The target is HicB, an antitoxin from Bartonella. Its binding site spans a set of strands, an adjoining loop and one face of a helix, and the binder is a nanobody (VHH).

Target sequence: MKYALKFIRDDNDTLLVICKDFQEFITYGNDEKEALENAKNALLTVIMGRFQDREVVSFGVRDTAYPFVEVSSLVTLKIAIHNAMVEKDLRKADLVRLLKLHPIQIDRLLDLNHATKLDALESTLIALGKEITINVQNAA

Starting nanobody: QLQLVESGGGLVQAGGSLRLSCTASGSVKLMGWFRQGPGKEREFVAVIDLEKGSIYYVDSVKGRFTISRDNAKNTLYLQMNSLKSEDTAVYYCAAGGGVFLPFKYWGKGTRVTVSS

A model of the two together, with the target as the first chain:
């Protein structure tokens, strides 16, 4: 899933980077390479902040024009879990009871840096009343 | 914990001018002005890098708005000229984030109303 970026340049090739999907997404870099690296980290920080504040996270799109930043399918599924919890007004303690998992396992489900197994993500989404549809297509 | 206090908002006729001020309680690397119009999401207006002097404007305000600073007073200014009705918004000052998100702390905002 991809999130479109806008570069705002100054006279020194320094870049301010914004993302229309998140009002708080403002970062910068001294060149395009650094700006993209900082944008990747800024995106994960924005998503984690919205997780902490129990705010909805907009999904990315399949394709958009450069520049963009991308999140993995793993991060996308964790966003789906979080958004389902916000929709149903559920907290981590509710997931502990619902899934009969230890609190550490629930923390890991919502940790964007943890490589959660796919079956755990799927089981969690099913318990939250969500259905996953997967399409695999030829690359361009 | 950074505190930001805005002032200078008010009612002004189209074509008029206002100067907004923002005082920060501590030193910061980037400071910016953001605004939220009626029924709209908050949007970027102007940002200054206080270390490098780089200045960024959203396209809709270029040539009309000027961001500046007074380091002695730890104060950021936004001079708004040739105001239009679409500039009506609550204006927020923001600063004091980490490396990747430099705008963690926000002021309470100052209202600007542009009448025809």
């Amino acid at each position: 899933m991809k999130y479109a970026l806008k570069f705002i340049r100054d006279d020194n090739d320094t870049l301010l980077v914004i993302c229309k999907d998140f009002q708080e997404f403002i970062t910068y870099g001294n060149d395009e390479k650094e700006a993209l690296e900082n944008a990747k980290n800024a995106l994960l920080t924005v998503i984690m902040g919205r997780f902490q504040d129990r705010e909805v996270v907009s999904f990315g799109v399949r394709d958009t024009a450069y520049p963009f930043v991308e999140v993995s399918s793993l991060v996308t599924l964790k966003i789906a879990i979080h958004n389902a919890m916000v929709e149903k007004d559920l907290r981590k303690a509710d997931l502990v009871r619902l899934l009969k998992l230890h609190p550490i396992q629930i923390d890991r489900l919502l940790d964007l840096n943890h490589a959660t197994k796919l079956d755990a993500l799927e089981s969690t989404l099913i318990a939250l009343g969500k259905e996953i549809t997967i399409n695999v297509q030829n690359a361009a | 914990q950074l505190q930001l206090v805005e002032s200078g908002g008010g009612l002004v006729q189209a074509g008029g001018s206002l100067r907004l001020s923002c005082t920060a309680s501590g030193s910061v690397k980037l400071m910016g002005w953001f605004r939220q119009g009626p029924g709209k999401e908050r949007e970027f207006v102007a940002v200054i890098d206080l270390e490098k002097g780089s200045i960024y404007y959203v396209d809709s305000v270029k040539g009309r708005f000027t961001i500046s600073r007074d380091n002695a007073k730890n104060t950021l200014y936004l001079q708004m000229n040739s105001l239009k009705s679409e500039d009506t918004a609550v204006y927020y000052c923001a600063a004091g984030g980490g490396v990747f998100l430099p705008f963690k702390y926000w002021g309470k905002g100052t209202r600007v109303t542009v009448s025809s």

All structures and outcomes here are computed, and none is measured. Numbering runs sequentially along each chain and follows no antibody scheme. Names such as Y28 denote target residues, while binder residues, including all edits, are given by position.

What follows from V to L at position 47, D to N at position 49 and F to H at position 100? The valine touches L16 and the aspartate grazes Y28. The phenylalanine lies against N38, N41 and A42, with a backbone hydrogen bond to T27.

Prediction: Predicted affinity is higher, and this candidate becomes the best design so far. The longer leucine reaches I26 as well as L16. Histidine only brushes the helix and position 101 leaves it, while position 99 takes over the bond to T27. Better hydrophobic coverage may help, but no edit can be credited alone.

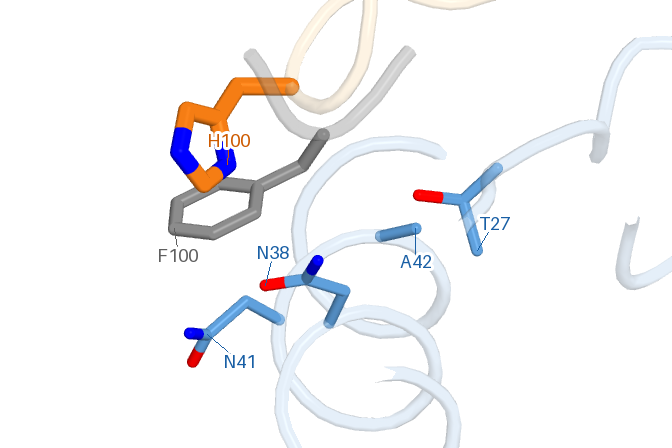
F to H at position 100, with the old side chain gray, the new one orange, and target T27, N38, N41 and A42 blue. Each close-up shows one of several predicted models, with close polar atoms joined by dashes; the text goes by what most predictions agree on, which may be fewer bonds.

How does that design respond to L to M at position 47, Y to I at position 56 and K to R at position 104? The leucine contacts L16 and I26, and the lysine forms a salt bridge with D53. The tyrosine covers a strand patch of I8, R9, D10, L15 and L16 and hydrogen-bonds to T14.

Prediction: Predicted affinity is much lower. No reliable bound arrangement emerges, so new contacts cannot be read. Losing the broad ring at position 56 is a plausible cause.

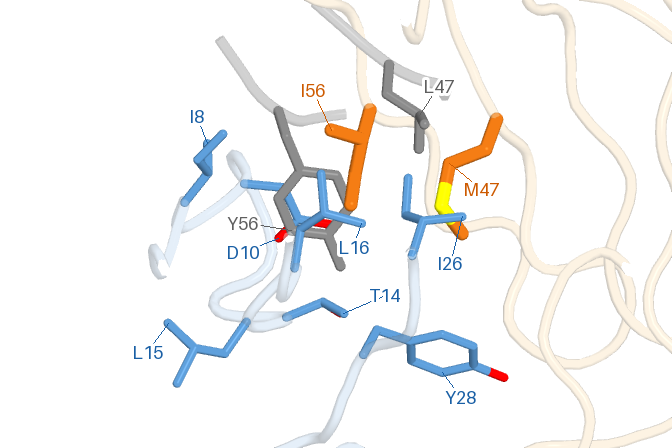
Y to I at position 56 and L to M at position 47, near I8, D10, L16 and I26.

What about K to I at position 52, S to R at position 54 and V to T at position 99? The lysine rests on Y28, and the serine grazes D10 and T14. The valine touches Y28 and N38 and makes a backbone hydrogen bond to T27.

Prediction: This candidate has lower predicted affinity. Isoleucine keeps Y28 and arginine hydrogen-bonds to T14, but threonine holds no lasting contact. The more polar residue at position 99 may loosen the binder's loop.

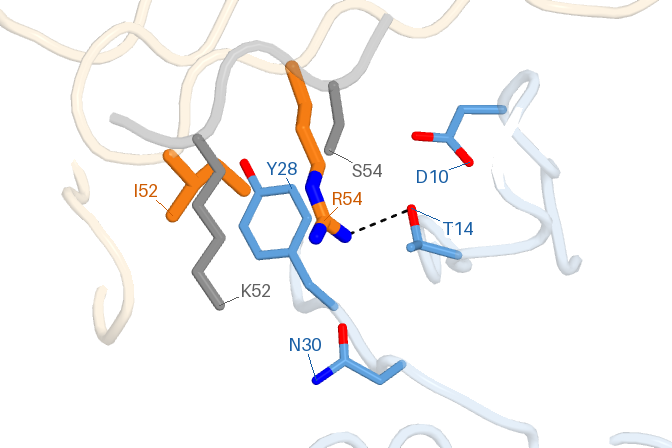
S to R at position 54 and K to I at position 52, near D10, T14 and Y28.

What comes of E to W at position 51, Y to G at position 56 and V to W at position 99? The glutamate skims Y28, the tyrosine covers the strand patch, and the valine meets T27, Y28 and N38.

Prediction: Predicted affinity is far lower, and the binder cannot be placed with confidence. Glycine probably leaves the patch bare, and the tryptophans may also crowd the interface.

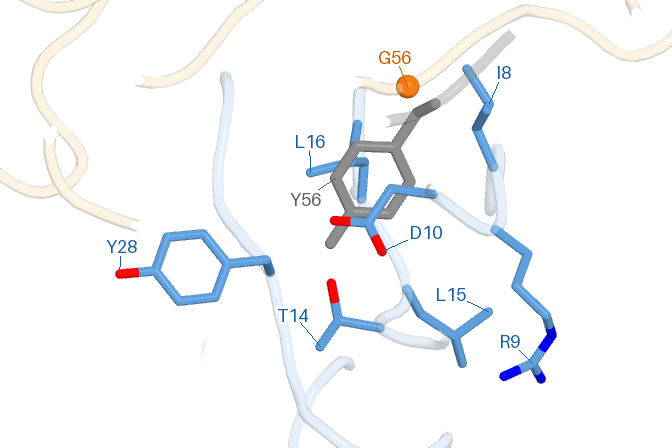
Y to G at position 56, beside I8, D10, T14 and L16.

How do Y to W at position 56 and F to K at position 103 fare? The tyrosine sits on the strand patch. The phenylalanine touches E24 and I26, and its backbone pairs with that of E24.

Prediction: Predicted affinity is higher, and both edits carry forward. Tryptophan hydrogen-bonds to the backbones of I8 and T14 and extends to Y28. Lysine touches E24 and forms a salt bridge with E55, but lies near the positively charged R50. The wider ring or the salt bridge could explain the gain.

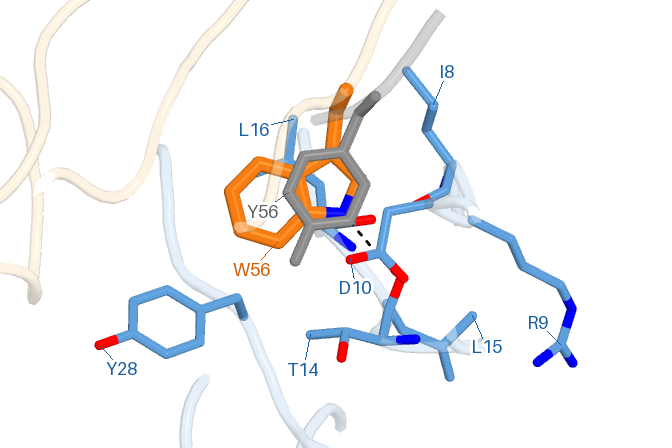
Y to W at position 56, beside I8, T14, L16 and Y28.

What happens with W to Y at position 56 and L to G at position 101? The tryptophan spans the strand patch and Y28. The leucine rests on I26 and pairs backbones with E24.

Prediction: The result is much lower predicted affinity. Tyrosine keeps most of the patch but misses Y28, while glycine loses the E24 bond and only skims I26. Glycine's flexibility and missing side chain may unsettle the loop.

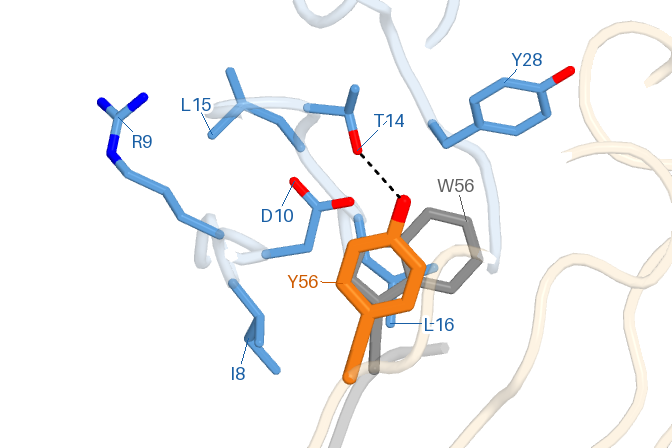
W to Y at position 56, with I8, D10, T14 and Y28.

What about L to M at position 30, L to V at position 47 and L to G at position 101? These leucines touch Y28, L16 and I26 respectively, and the last also bonds to E24.

Prediction: Predicted affinity is lower. Methionine and valine keep the same partners, but glycine gives up E24 and I26 for a faint touch on T45. That makes position 101 the likeliest source of the loss.

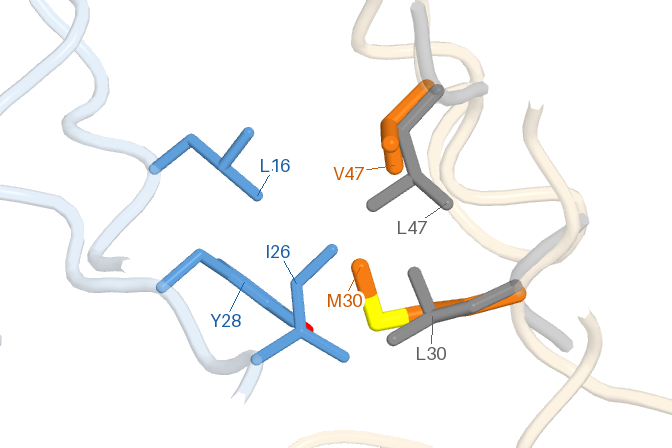
L to M at position 30 and L to V at position 47, near L16, I26 and Y28.

What does N to Y at position 49 do alone? The asparagine hydrogen-bonds to Y28.

Prediction: It gives lower predicted affinity. Tyrosine keeps the bond and leans against Y28, but position 30 loses its contact there. The larger ring may displace a useful neighbor.

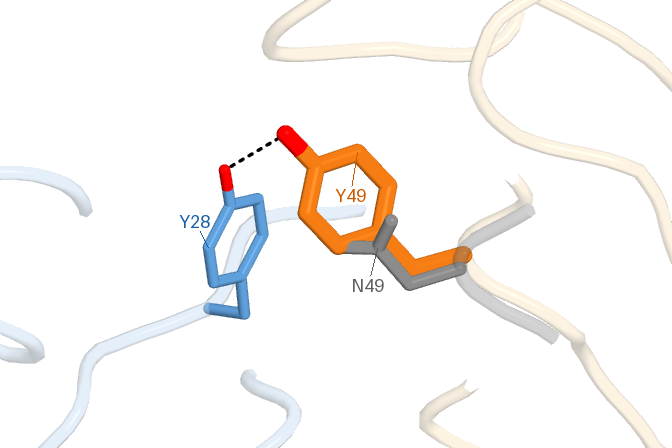
N to Y at position 49, beside Y28.

How do W to Y at position 56 and G to T at position 98 fare? The tryptophan covers the strand patch, and the glycine grazes I26, T27 and Y28.

Prediction: Predicted affinity is about the same, so the best design so far stays. Tyrosine holds the patch, and threonine adds contact with Y28 and a backbone hydrogen bond to T27. Both edits may be tolerated, or their effects may cancel.

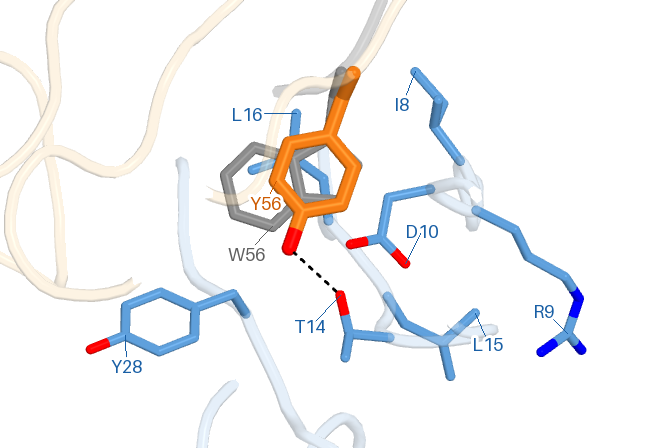
W to Y at position 56, against I8, R9, D10 and L16.

What follows from S to L at position 54, W to M at position 56 and G to T at position 98? The serine hydrogen-bonds to D10, the tryptophan bonds to I8 and T14, and the glycine skims I26 through Y28.

Prediction: Predicted affinity is far lower. Leucine touches T14 and Y28, methionine reaches only I8, D10 and L16, and threonine makes little contact. The loss probably reflects the missing ring and hydrogen bonds.

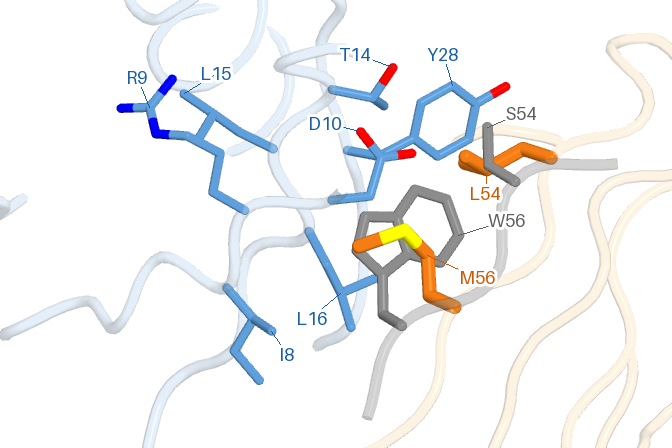
W to M at position 56 and S to L at position 54, near I8, D10, T14 and Y28.

What comes of S to N at position 54, W to Y at position 56 and L to G at position 101? The serine bonds to D10, the tryptophan covers the patch, and the leucine meets E24 and I26.

Prediction: Here predicted affinity is lower. Asparagine preserves the D10 bond and tyrosine most of the patch, but glycine only brushes T45. The lost hold on E24 and I26 is again a likely cause.

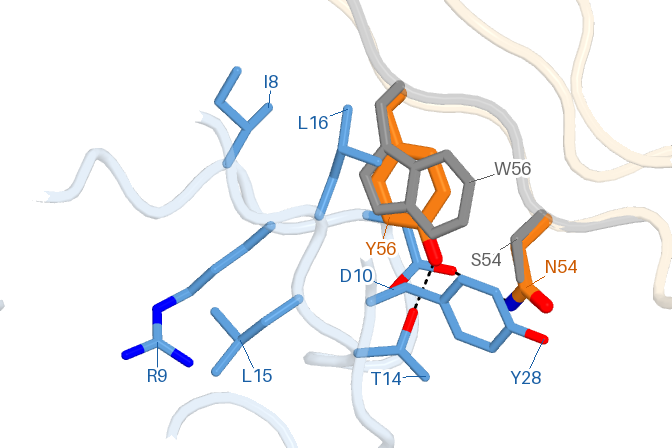
W to Y at position 56 and S to N at position 54, near D10, T14 and L16.

What does L to F at position 101 do alone? The leucine contacts I26 and the backbone of E24.

Prediction: Predicted affinity is essentially unchanged, and the edit is not kept. Phenylalanine makes the same two contacts, suggesting that either large hydrophobic side chain serves.

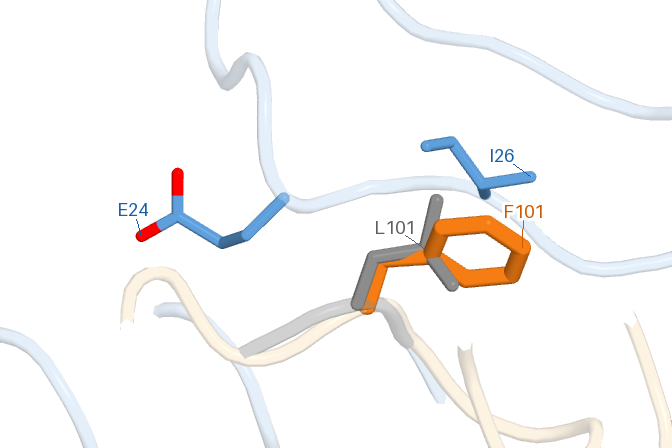
L to F at position 101, beside E24 and I26.

What about L to M at position 30, V to P at position 99 and L to G at position 101? The first leucine touches Y28, the valine A42 and T45, and the second leucine E24 and I26.

Prediction: This combination has lower predicted affinity. Methionine and proline both meet Y28, glycine has no stable partner, and position 100 loses its backbone bond to I26. A rigid proline near a flexible glycine may reshape the loop.

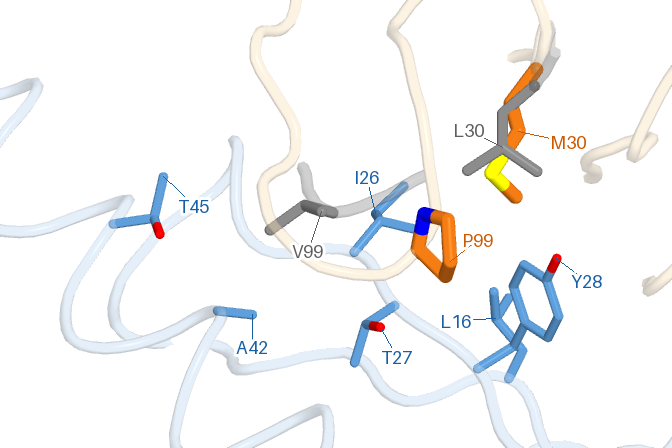
V to P at position 99 and L to M at position 30, near Y28, A42 and T45.

What happens with S to R at position 54, W to Y at position 56 and H to F at position 100? The serine bonds to D10 and the tryptophan covers the patch. The histidine touches E24, T45 and V46 and pairs backbones with I26.

Prediction: Predicted affinity is much lower. Arginine forms a salt bridge with D10, tyrosine holds the patch, and phenylalanine keeps all but E24. Position 49 loses its Y28 bond and position 99 its T45 contact, but these changes hardly explain so large a drop.

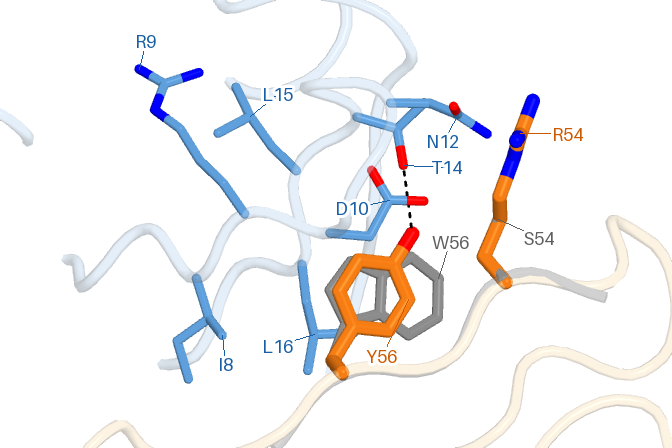
W to Y at position 56 and S to R at position 54, near D10, N12 and T14.

How does K to L at position 103 fare? The lysine touches E24, pairs with E55 and sits close to R50.

Prediction: Predicted affinity is higher, making this the best design so far. Leucine lies against E24 and I26 and pairs backbones with E24, while position 99 gains backbone hydrogen bonds to T27 and Y28. Hydrophobic contact and relief from repulsion by R50 appear to outweigh the lost salt bridge.

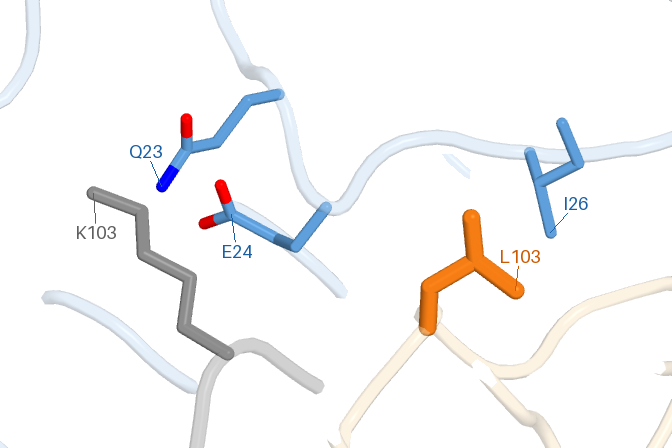
K to L at position 103, with the old binder overlaid on the new pose, near Q23, E24 and I26.

What does P to I at position 102 do? The proline rests against E24.

Prediction: The edit leaves predicted affinity lower. Isoleucine only grazes E24, I26, T45 and V46, and position 99 loses both backbone bonds. Proline's rigidity probably helps hold the loop in place.

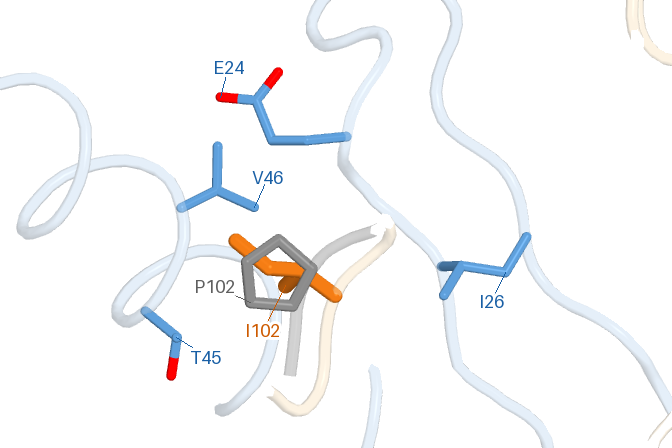
P to I at position 102, near E24, I26, T45 and V46.

What follows from L to Y at position 30, N to W at position 49 and H to L at position 100? The leucine contacts Y28 and the asparagine skims it. The histidine now hydrogen-bonds to N38 and touches N41.

Prediction: Predicted affinity is lower. Tryptophan settles on Y28, tyrosine scarcely reaches it, and the new leucine leaves the helix for T27 and Y28. Position 54 also loses its D10 bond. Crowding around Y28 and the lost hydrogen bonds may both contribute.

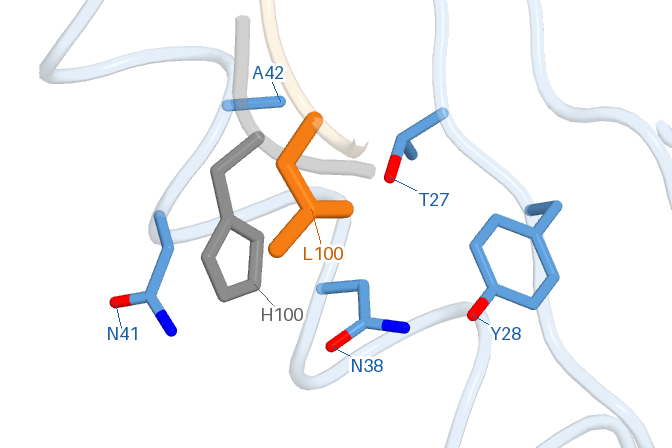
H to L at position 100, near T27, Y28, N38 and N41.

How do K to A at position 29 and W to Y at position 56 fare? The lysine has no consistent target contact, and the tryptophan spans the patch and Y28.

Prediction: Predicted affinity stays about level, and neither edit is kept. Alanine also finds no steady partner, while tyrosine covers the patch and hydrogen-bonds to T14. This suggests that the two rings serve about equally well here.

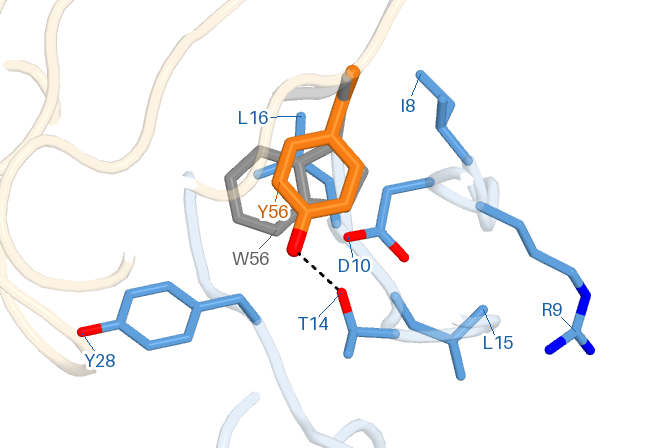
W to Y at position 56, with I8, T14, L15, L16 and Y28.

The best design overall combines V to L at position 47, D to N at position 49, Y to W at position 56, F to H at position 100 and F to L at position 103. Its predicted affinity is much higher than the starting nanobody's, and its interface is modelled with confidence.

Final sequence: QLQLVESGGGLVQAGGSLRLSCTASGSVKLMGWFRQGPGKEREFVALINLEKGSIWYVDSVKGRFTISRDNAKNTLYLQMNSLKSEDTAVYYCAAGGGVHLPLKYWGKGTRVTVSS

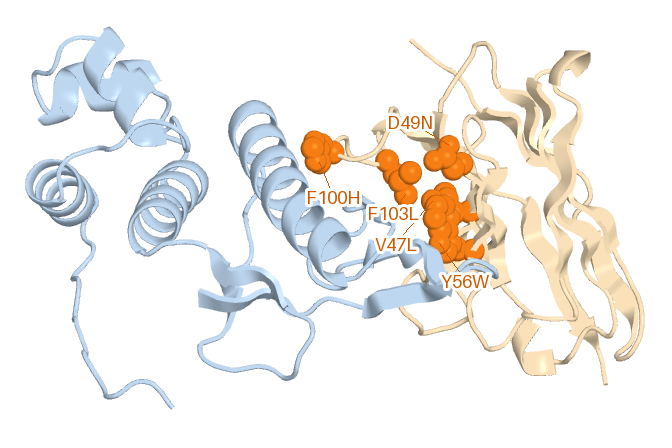
The final complex, with the target pale blue, the binder pale orange and side chains that differ from the start as orange spheres.

What does this target want from a binder? On the strands, the predictions favor an aromatic ring that can hydrogen-bond, W or Y, at position 56. In the best design it is supported by F at position 44 and L at position 47 over L16, S at position 54 bonding to D10, and L at position 30 on Y28.

Along E24 to Y28, they favor a binder loop that makes backbone hydrogen bonds, with V at position 99, L or F at position 101, P at position 102, and L over K at position 103. H at position 100 adds a polar contact with N38, though its own contribution is untested.

The predictions argue against bulky rings at position 49 and isoleucine in place of the loop proline. They also disfavor candidates with a nonaromatic residue at position 56, glycine at position 101, arginine at position 54, or T, W or P at position 99, although those edits appear only in combinations.